A binder for this site on a bacterial DUF4065 domain-containing protein faces a mixed chemical problem. The largely helical surface sets aromatic and aliphatic side chains among acidic and basic ones, so the binder must cover greasy patches without stranding charges away from water or a partner.

The target sequence is: MERTELVKAAMAAGGPDATYGPAQLQKLFFLIDREIASLVDGPVFQFNPYDYGPFDSEVYDTVGELQVNGSAVVDHSQRFRTYSLTPQGYHEGAAILQQMSGDARHFIERAASWVRSVSFQEMVSAIYKQYPDMKANSIFKE

We start from this 86-residue minibinder: MIVFKILDKIEKKLEKEGFSKSAKKIVKRYRKYLKKNYSDKELKENKKDLKESILFMLELISYFVIDEEKEKTVEELKKLVDKKLN

Backbone model:
């Protein structure tokens, strides 16, 4: 899949009003690339270990492209940036999500729900325990 | 090692109940990772971390499950892991 298509679909999986923080997006697309790459003709990003686990700055660049095209909003009014889809972006993403296989769609919906439901600390800890190769540059633990 | 006995039970249960190939691959990948990267001593010394990682492994497996009976099976396996790796 193209990056913009996958990002629209996965962000839409959280629902029409879903917002995402920076770490939530990174871990969401990391899980998709690691666990269902074959279902989405991925991996679509290149995650490397960083201070708090897997990171690819092109995740944010892709949302920036979506914002330019009227499909997403990057909101700076909060302490941390938040990312969301516009109504147009949501309709586009939901349509793409519906065209995906049932297994891919279900995984993405569950992963999107998970990253939005846990604290930053819970998320980083869980990722490190399941994907310890992503701890290599961590400042979170020894 | 108790951790590998637990993974055996999980893998057998997933097979018996017809979980997807993708779900079963998660267990196989994690088993291979543990064997490659941990000594028996390290596995014994890191029981709490191994419990938490296996619980998250089961959470990931649940992402491939649509059907309510299989979701209940995953929850039962999480309880087994909590009990056995306390």
């Amino acid at each position: 899949m193209e990056r913009t298509e996958l990002v629209k679909a996965a962000m839409a999986a959280g629902g029409p009003d879903a917002t995402y923080g920076p770490a939530q997006l990174q871990k969401l697309f990391f899980l998709i690339d690691r666990e269902i790459a074959s279902l989405v003709d991925g991996p679509v990003f290149q995650f490397n270990p960083y201070d708090y686990g897997p990171f690819d700055s092109e995740v944010y660049d892709t949302v920036g492209e979506l914002q330019v095209n009227g499909s997403a909003v990057v909101d700076h009014s909060q302490r941390f940036r938040t990312y969301s889809l516009t109504p147009q972006g949501y309709h586009e993403g939901a349509a793409i999500l519906q065209q995906m296989s049932g297994d891919a769609r279900h995984f993405i919906e569950r992963a999107a729900s998970w990253v939005r439901s846990v604290s930053f600390q819970e998320m980083v800890s869980a990722i490190y325990k399941q994907y310890p190769d992503m701890k290599a540059n961590s400042i979170f633990k020894e | 090692m108790i951790v590998f006995k637990i993974l055996d039970k999980i893998e057998k249960k997933l097979e018996k109940e017809g979980f997807s190939k993708s779900a079963k691959k998660i267990v196989k990948r994690y088993r291979k990772y543990l064997k490659k990267n941990y000594s028996d001593k390290e596995l014994k010394e890191n029981k709490k971390d191994l419990k938490e990682s296996i619980l998250f492994m089961l959470e990931l497996i649940s992402y491939f499950v649509i059907d309510e009976e299989k979701e209940k099976t995953v929850e039962e396996l999480k309880k087994l892991v909590d009990k056995k790796l306390n």

Every structure and every effect on binding here is computed, not measured. Each design edits the best one so far, which we call the parent sequence.

## Design 1: R29Y/D49W

With R29Y/D49W, predicted binding is greatly reduced. In the parent sequence, R29 on binder helix 2 forms a salt bridge with target E35, and D49 on helix 4 rests against target K129. Both edits replace a complementary charge with an aromatic ring, a plausible cost, but no reliable pose emerges and we cannot separate their effects.

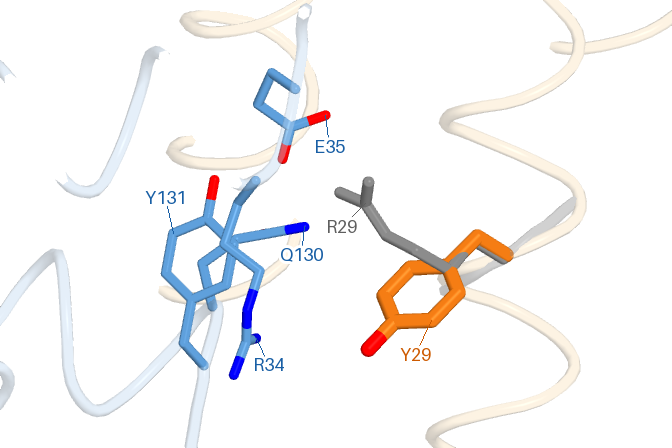
R29Y overlaid on the parent's pose, with the old side chain gray, the new one orange, and target R34, E35, Q130 and Y131 blue. Here and below, any dashes link polar atoms that lie close in one sampled model; some don't hold up in repeat predictions, and the text doesn't count them.

## Design 2: S53Y/Y63M

Next comes S53Y/Y63M, and predicted binding is sharply reduced. On helix 4, S53 originally touches target K129, while Y63 lies against target F107, R110, A111 and W114. The edited binder cannot be placed with confidence. Crowding at 53, the missing ring at 63, or both could be responsible.

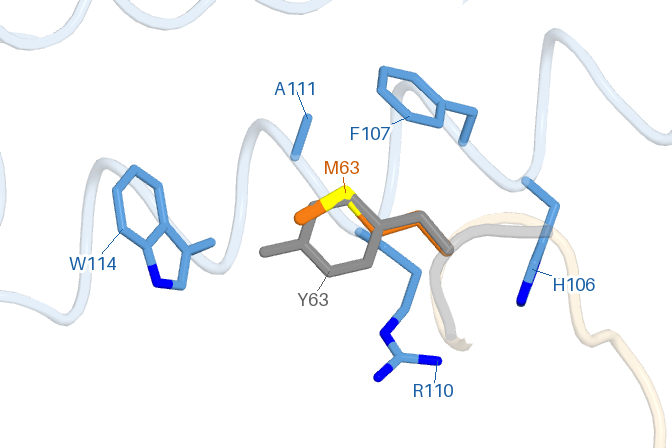
Y63M beside target H106, F107, R110, A111 and W114.

## Design 3: I61V/F64L

With I61V/F64L, predicted binding is improved. Position 61 has no steady target contact before or after. At 64, also on helix 4, leucine keeps phenylalanine's contacts with target I36 and F107 and adds D103. Elsewhere, binder R29 engages target E35 more fully and binder Y30 meets target Q130, while binder D49 and L60 lose their packing against K129 and Q130, respectively. The smaller leucine may fit this hydrophobic patch better, though neither edit is tested alone. Both carry forward.

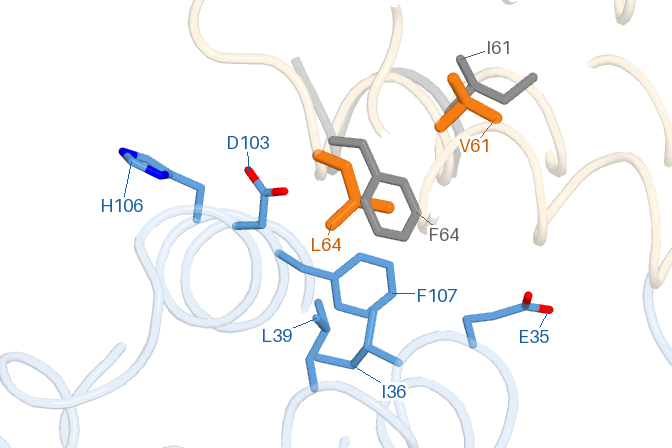
I61V/F64L with target I36, L39, D103 and F107.

## Design 4: E59Q

Predicted binding is improved by E59Q, which joins the parent sequence. Binder E59, on helix 4, pairs with target R110 in the starting design but has no steady contact after design 3. Glutamine only grazes target W114. Removing an unpaired charge may help, but the contacts alone do not explain the gain.

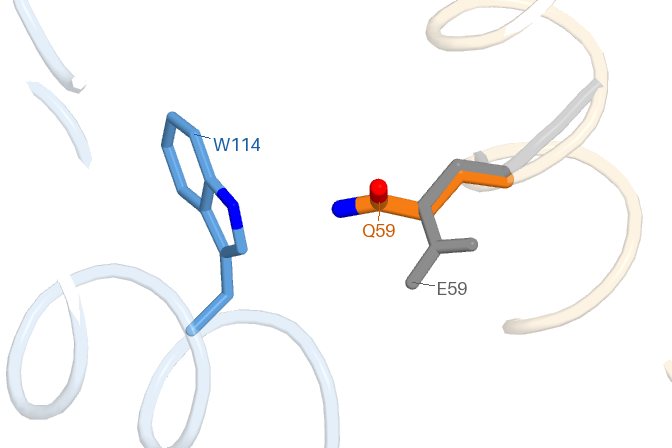
E59Q near target W114.

## Design 5: F56L

F56L leaves predicted binding greatly reduced. From helix 4, phenylalanine spans target W114, A126 and Q130. Leucine retains the last two but loses W114. Hydrophobicity alone seems insufficient here: the ring probably supplies the reach and broad face needed to meet the tryptophan.

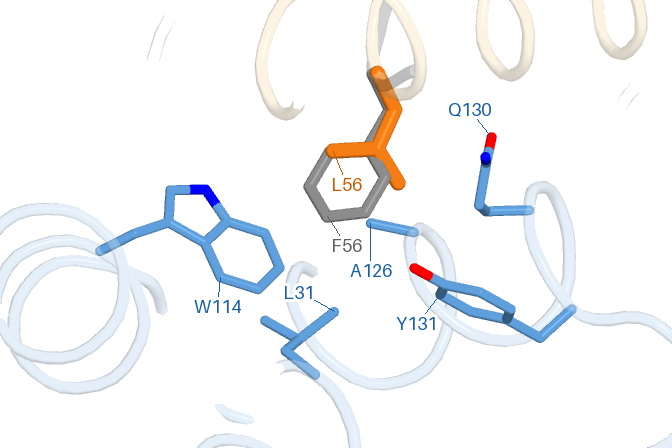
F56L among target W114, A126, Q130 and Y131.

## Design 6: E52Q

For E52Q, predicted binding is reduced. The helix 4 glutamate lies against target K129 and forms a salt bridge with it, whereas glutamine scarcely reaches that lysine. Because the two side chains are similar in size, the lost charge pairing is the likely cause. The same substitution thus has opposite effects at 52 and 59.

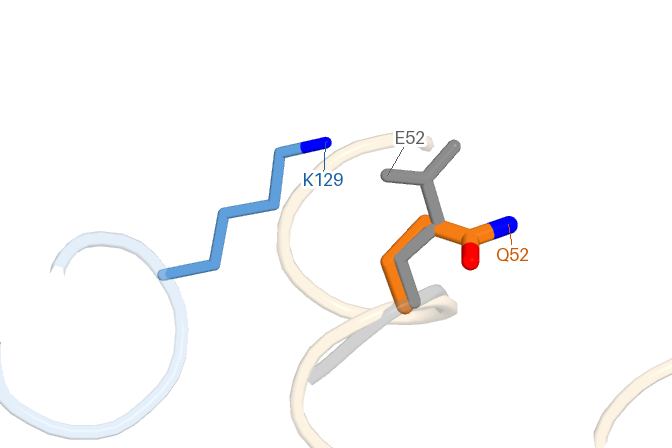
E52Q beside target K129.

## Design 7: Q59M/L64P

When Q59M/L64P is introduced, predicted binding is reduced. Methionine packs against target R110 and W114, more than glutamine does, but proline gives up target I36 and F107 and only brushes D103. The binder shifts, with its I26 and R29 losing contacts to target E35, while its R29 and Y30 gain contacts to Q130 and K129, respectively. Lost packing and helix strain from proline may outweigh any benefit of methionine, although the edits are not separated.

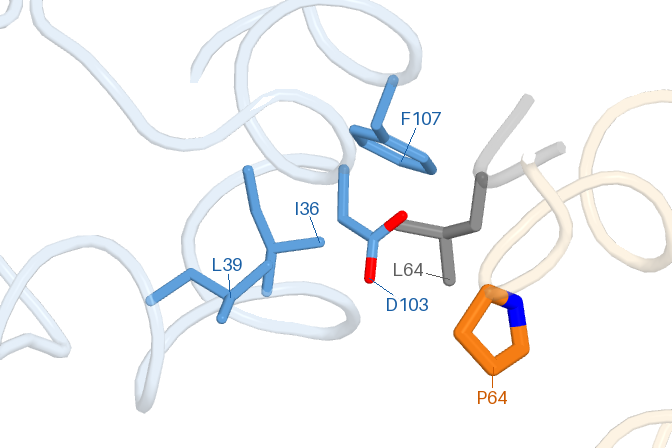
L64P with target I36, L39, D103 and F107.

## Design 8: L64W

With L64W, predicted binding is strongly reduced. Leucine nestles against target I36, D103 and F107, while tryptophan yields no dependable pose. Taken with phenylalanine and proline, this suggests a space suited to a medium-sized, helix-friendly hydrophobic residue.

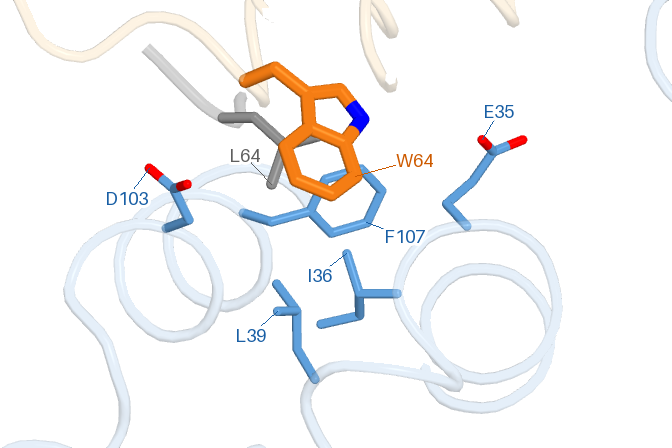
L64W with target E35, I36, D103 and F107.

## Design 9: L60P

Under L60P, predicted binding is greatly reduced. In the parent sequence, L60 contacts target L31, E35 and F107. The new complex is too uncertain to read, but proline lacks a backbone amide hydrogen and may distort helix 4 as well as removing leucine's packing.

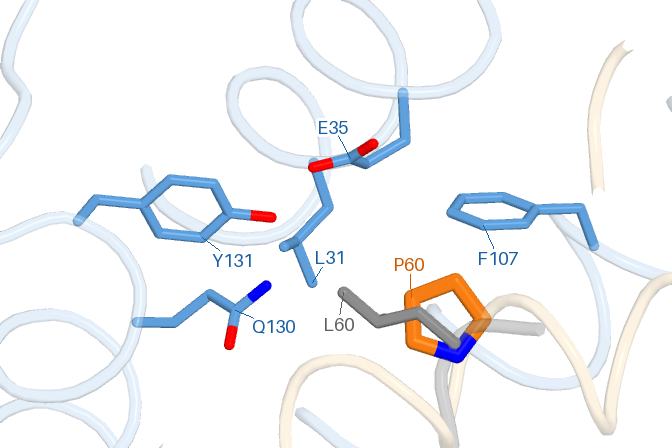
L60P overlaid on the parent's pose, near target L31, E35 and F107.

## Design 10: Y63R/I66T

The pair Y63R/I66T leaves predicted binding markedly reduced. Binder Y63 packs against target F107, R110 and A111 and shares a backbone hydrogen bond with F107. I66, in the following loop, rests on target H106. Both edits make these contact points more polar, which may weaken packing, but there is no trustworthy pose to check.

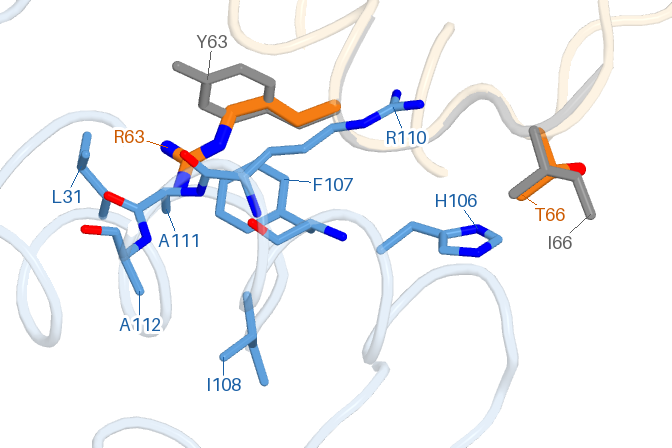
Y63R/I66T overlaid on the parent's pose, near target H106, F107, R110 and A111.

## Design 11: L60Y

For L60Y, predicted binding is steeply reduced. No convincing arrangement replaces leucine's contacts with target L31, E35 and F107. Tyrosine sits in helices more readily than proline, so its bulk or its hydroxyl is the likelier difficulty.

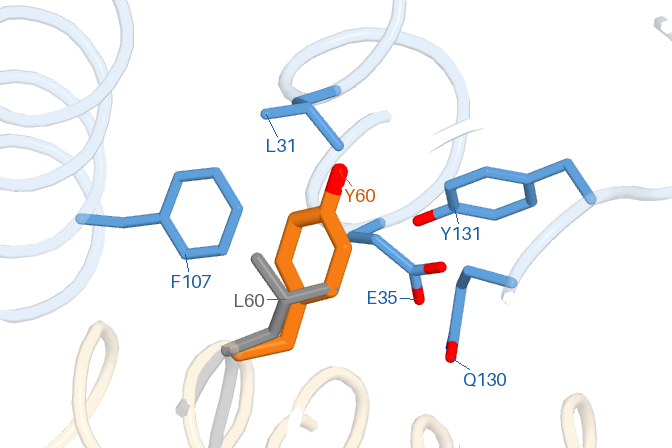
L60Y overlaid on the parent's pose, among target L31, E35, F107 and Y131.

## Design 12: Y63R

With Y63R alone, predicted binding is greatly reduced. The binder finds no reliable pose, so this edit is damaging even without I66T. Arginine removes the ring lying against target F107, R110 and A111, and would probably bring a positive charge close to that of R110.

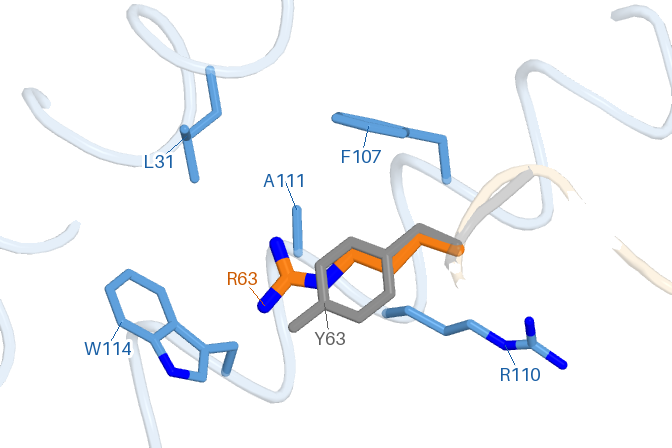
Y63R overlaid on the parent's pose, beside target F107, R110, A111 and W114.

## Design 13: L60K

We come to L60K, where predicted binding is sharply reduced. Lysine forms a salt bridge with target E35, hydrogen bonds to Y131 and packs against E35 and Q130. Binder S53 also gains a hydrogen bond to the backbone of target K129. However, leucine's contacts with target L31 and F107 disappear, and the new polar interactions apparently cannot repay that hydrophobic loss.

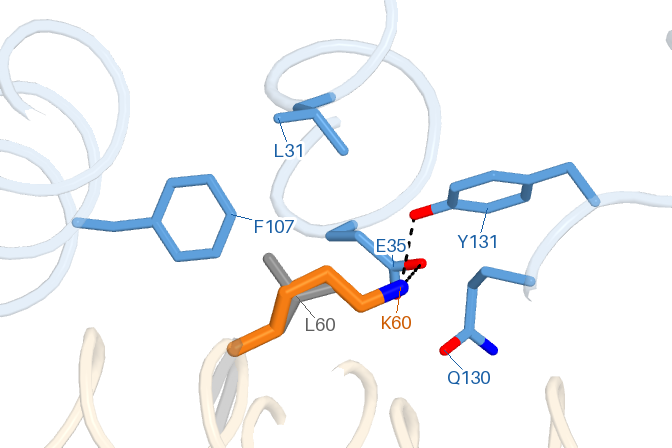
L60K among target L31, E35, F107, Q130 and Y131.

## Design 14: F56N/Y63M

After F56N/Y63M, predicted binding is strongly reduced. The binder loses two rings, one facing target W114, A126 and Q130, the other facing F107, R110 and A111, and its placement becomes uncertain. This fits a need for aromatic packing at both positions, without telling us each edit's share.

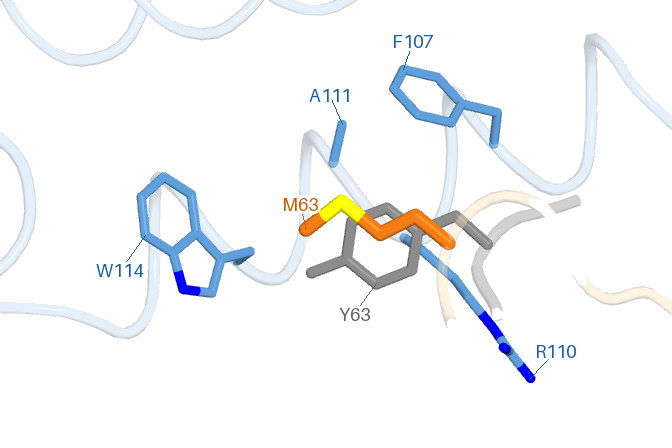
Y63M near target F107, R110, A111 and W114.

## Design 15: L60W/S62Q

With L60W/S62Q, predicted binding is greatly reduced. In the parent sequence, L60 meets target L31, E35 and F107, and the backbone of S62 hydrogen bonds to target R110. No credible pose results. Crowding by tryptophan would agree with the tyrosine result at 60, although S62Q may contribute.

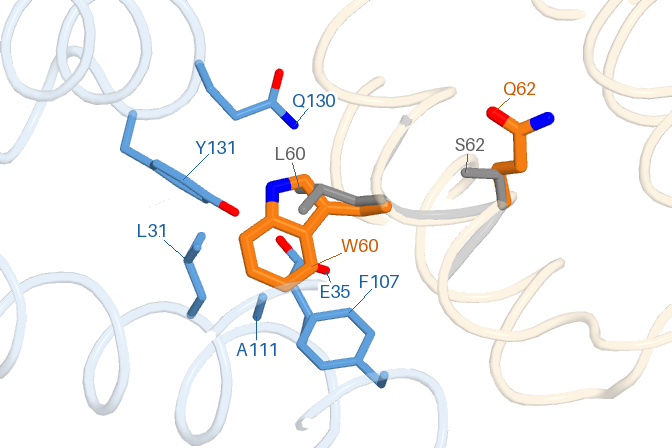
L60W/S62Q overlaid on the parent's pose, with target L31, E35, F107 and A111.

## Design 16: Y33Q

With Y33Q, predicted binding is greatly improved, and the edit is kept. On helix 2, tyrosine touches target Y131, P132 and D133, hydrogen bonding to both the backbone and side chain of D133. Glutamine preserves all of this except the Y131 contact. A slimmer, flexible polar group may make those bonds more comfortably, but the contacts do not explain so large a gain.

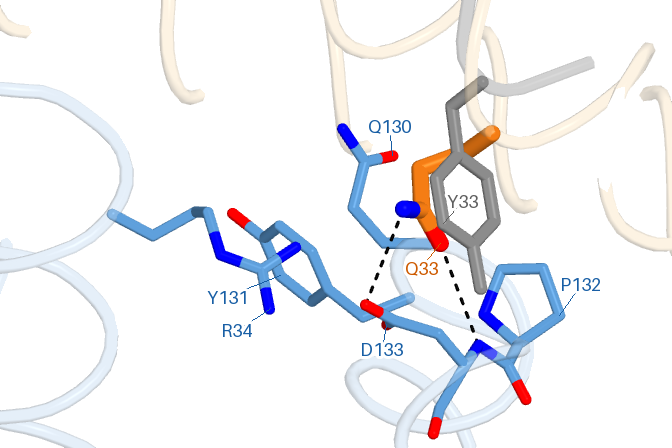
Y33Q beside target Y131, P132 and D133.

## What the target asks of a binder

The best design carries Y33Q/E59Q/I61V/F64L, and its predicted binding is greatly improved over the start, with a confidently modelled interface.

Its sequence is: MIVFKILDKIEKKLEKEGFSKSAKKIVKRYRKQLKKNYSDKELKENKKDLKESILFMLQLVSYLVIDEEKEKTVEELKKLVDKKLN

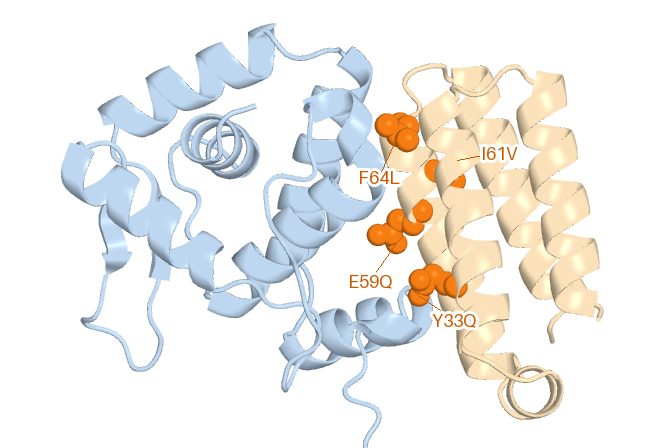
The final complex, with the target pale blue, the binder pale orange and the side chains that differ from the start as orange spheres.

The predictions favor a hydrophobic face on binder helix 4. It needs aromatic rings at 56, against target W114, and at 63, against target F107, R110 and A111. It also needs leucine-sized side chains at 60, against target L31 and F107, and at 64, against target I36 and F107.

Around that face, they favor an acid at binder position 52 to pair with target K129, neutral glutamine at 59, and glutamine at 33 to hydrogen bond with target D133. Binder R29 pairs with target E35 and binder I66 covers target H106, though neither is tested alone.

They argue against removing either ring, neutralizing 52, or putting proline or bulky aromatics at 60 or 64. They also disfavor trading hydrophobic packing at 60 for a charge, even one that finds a partner.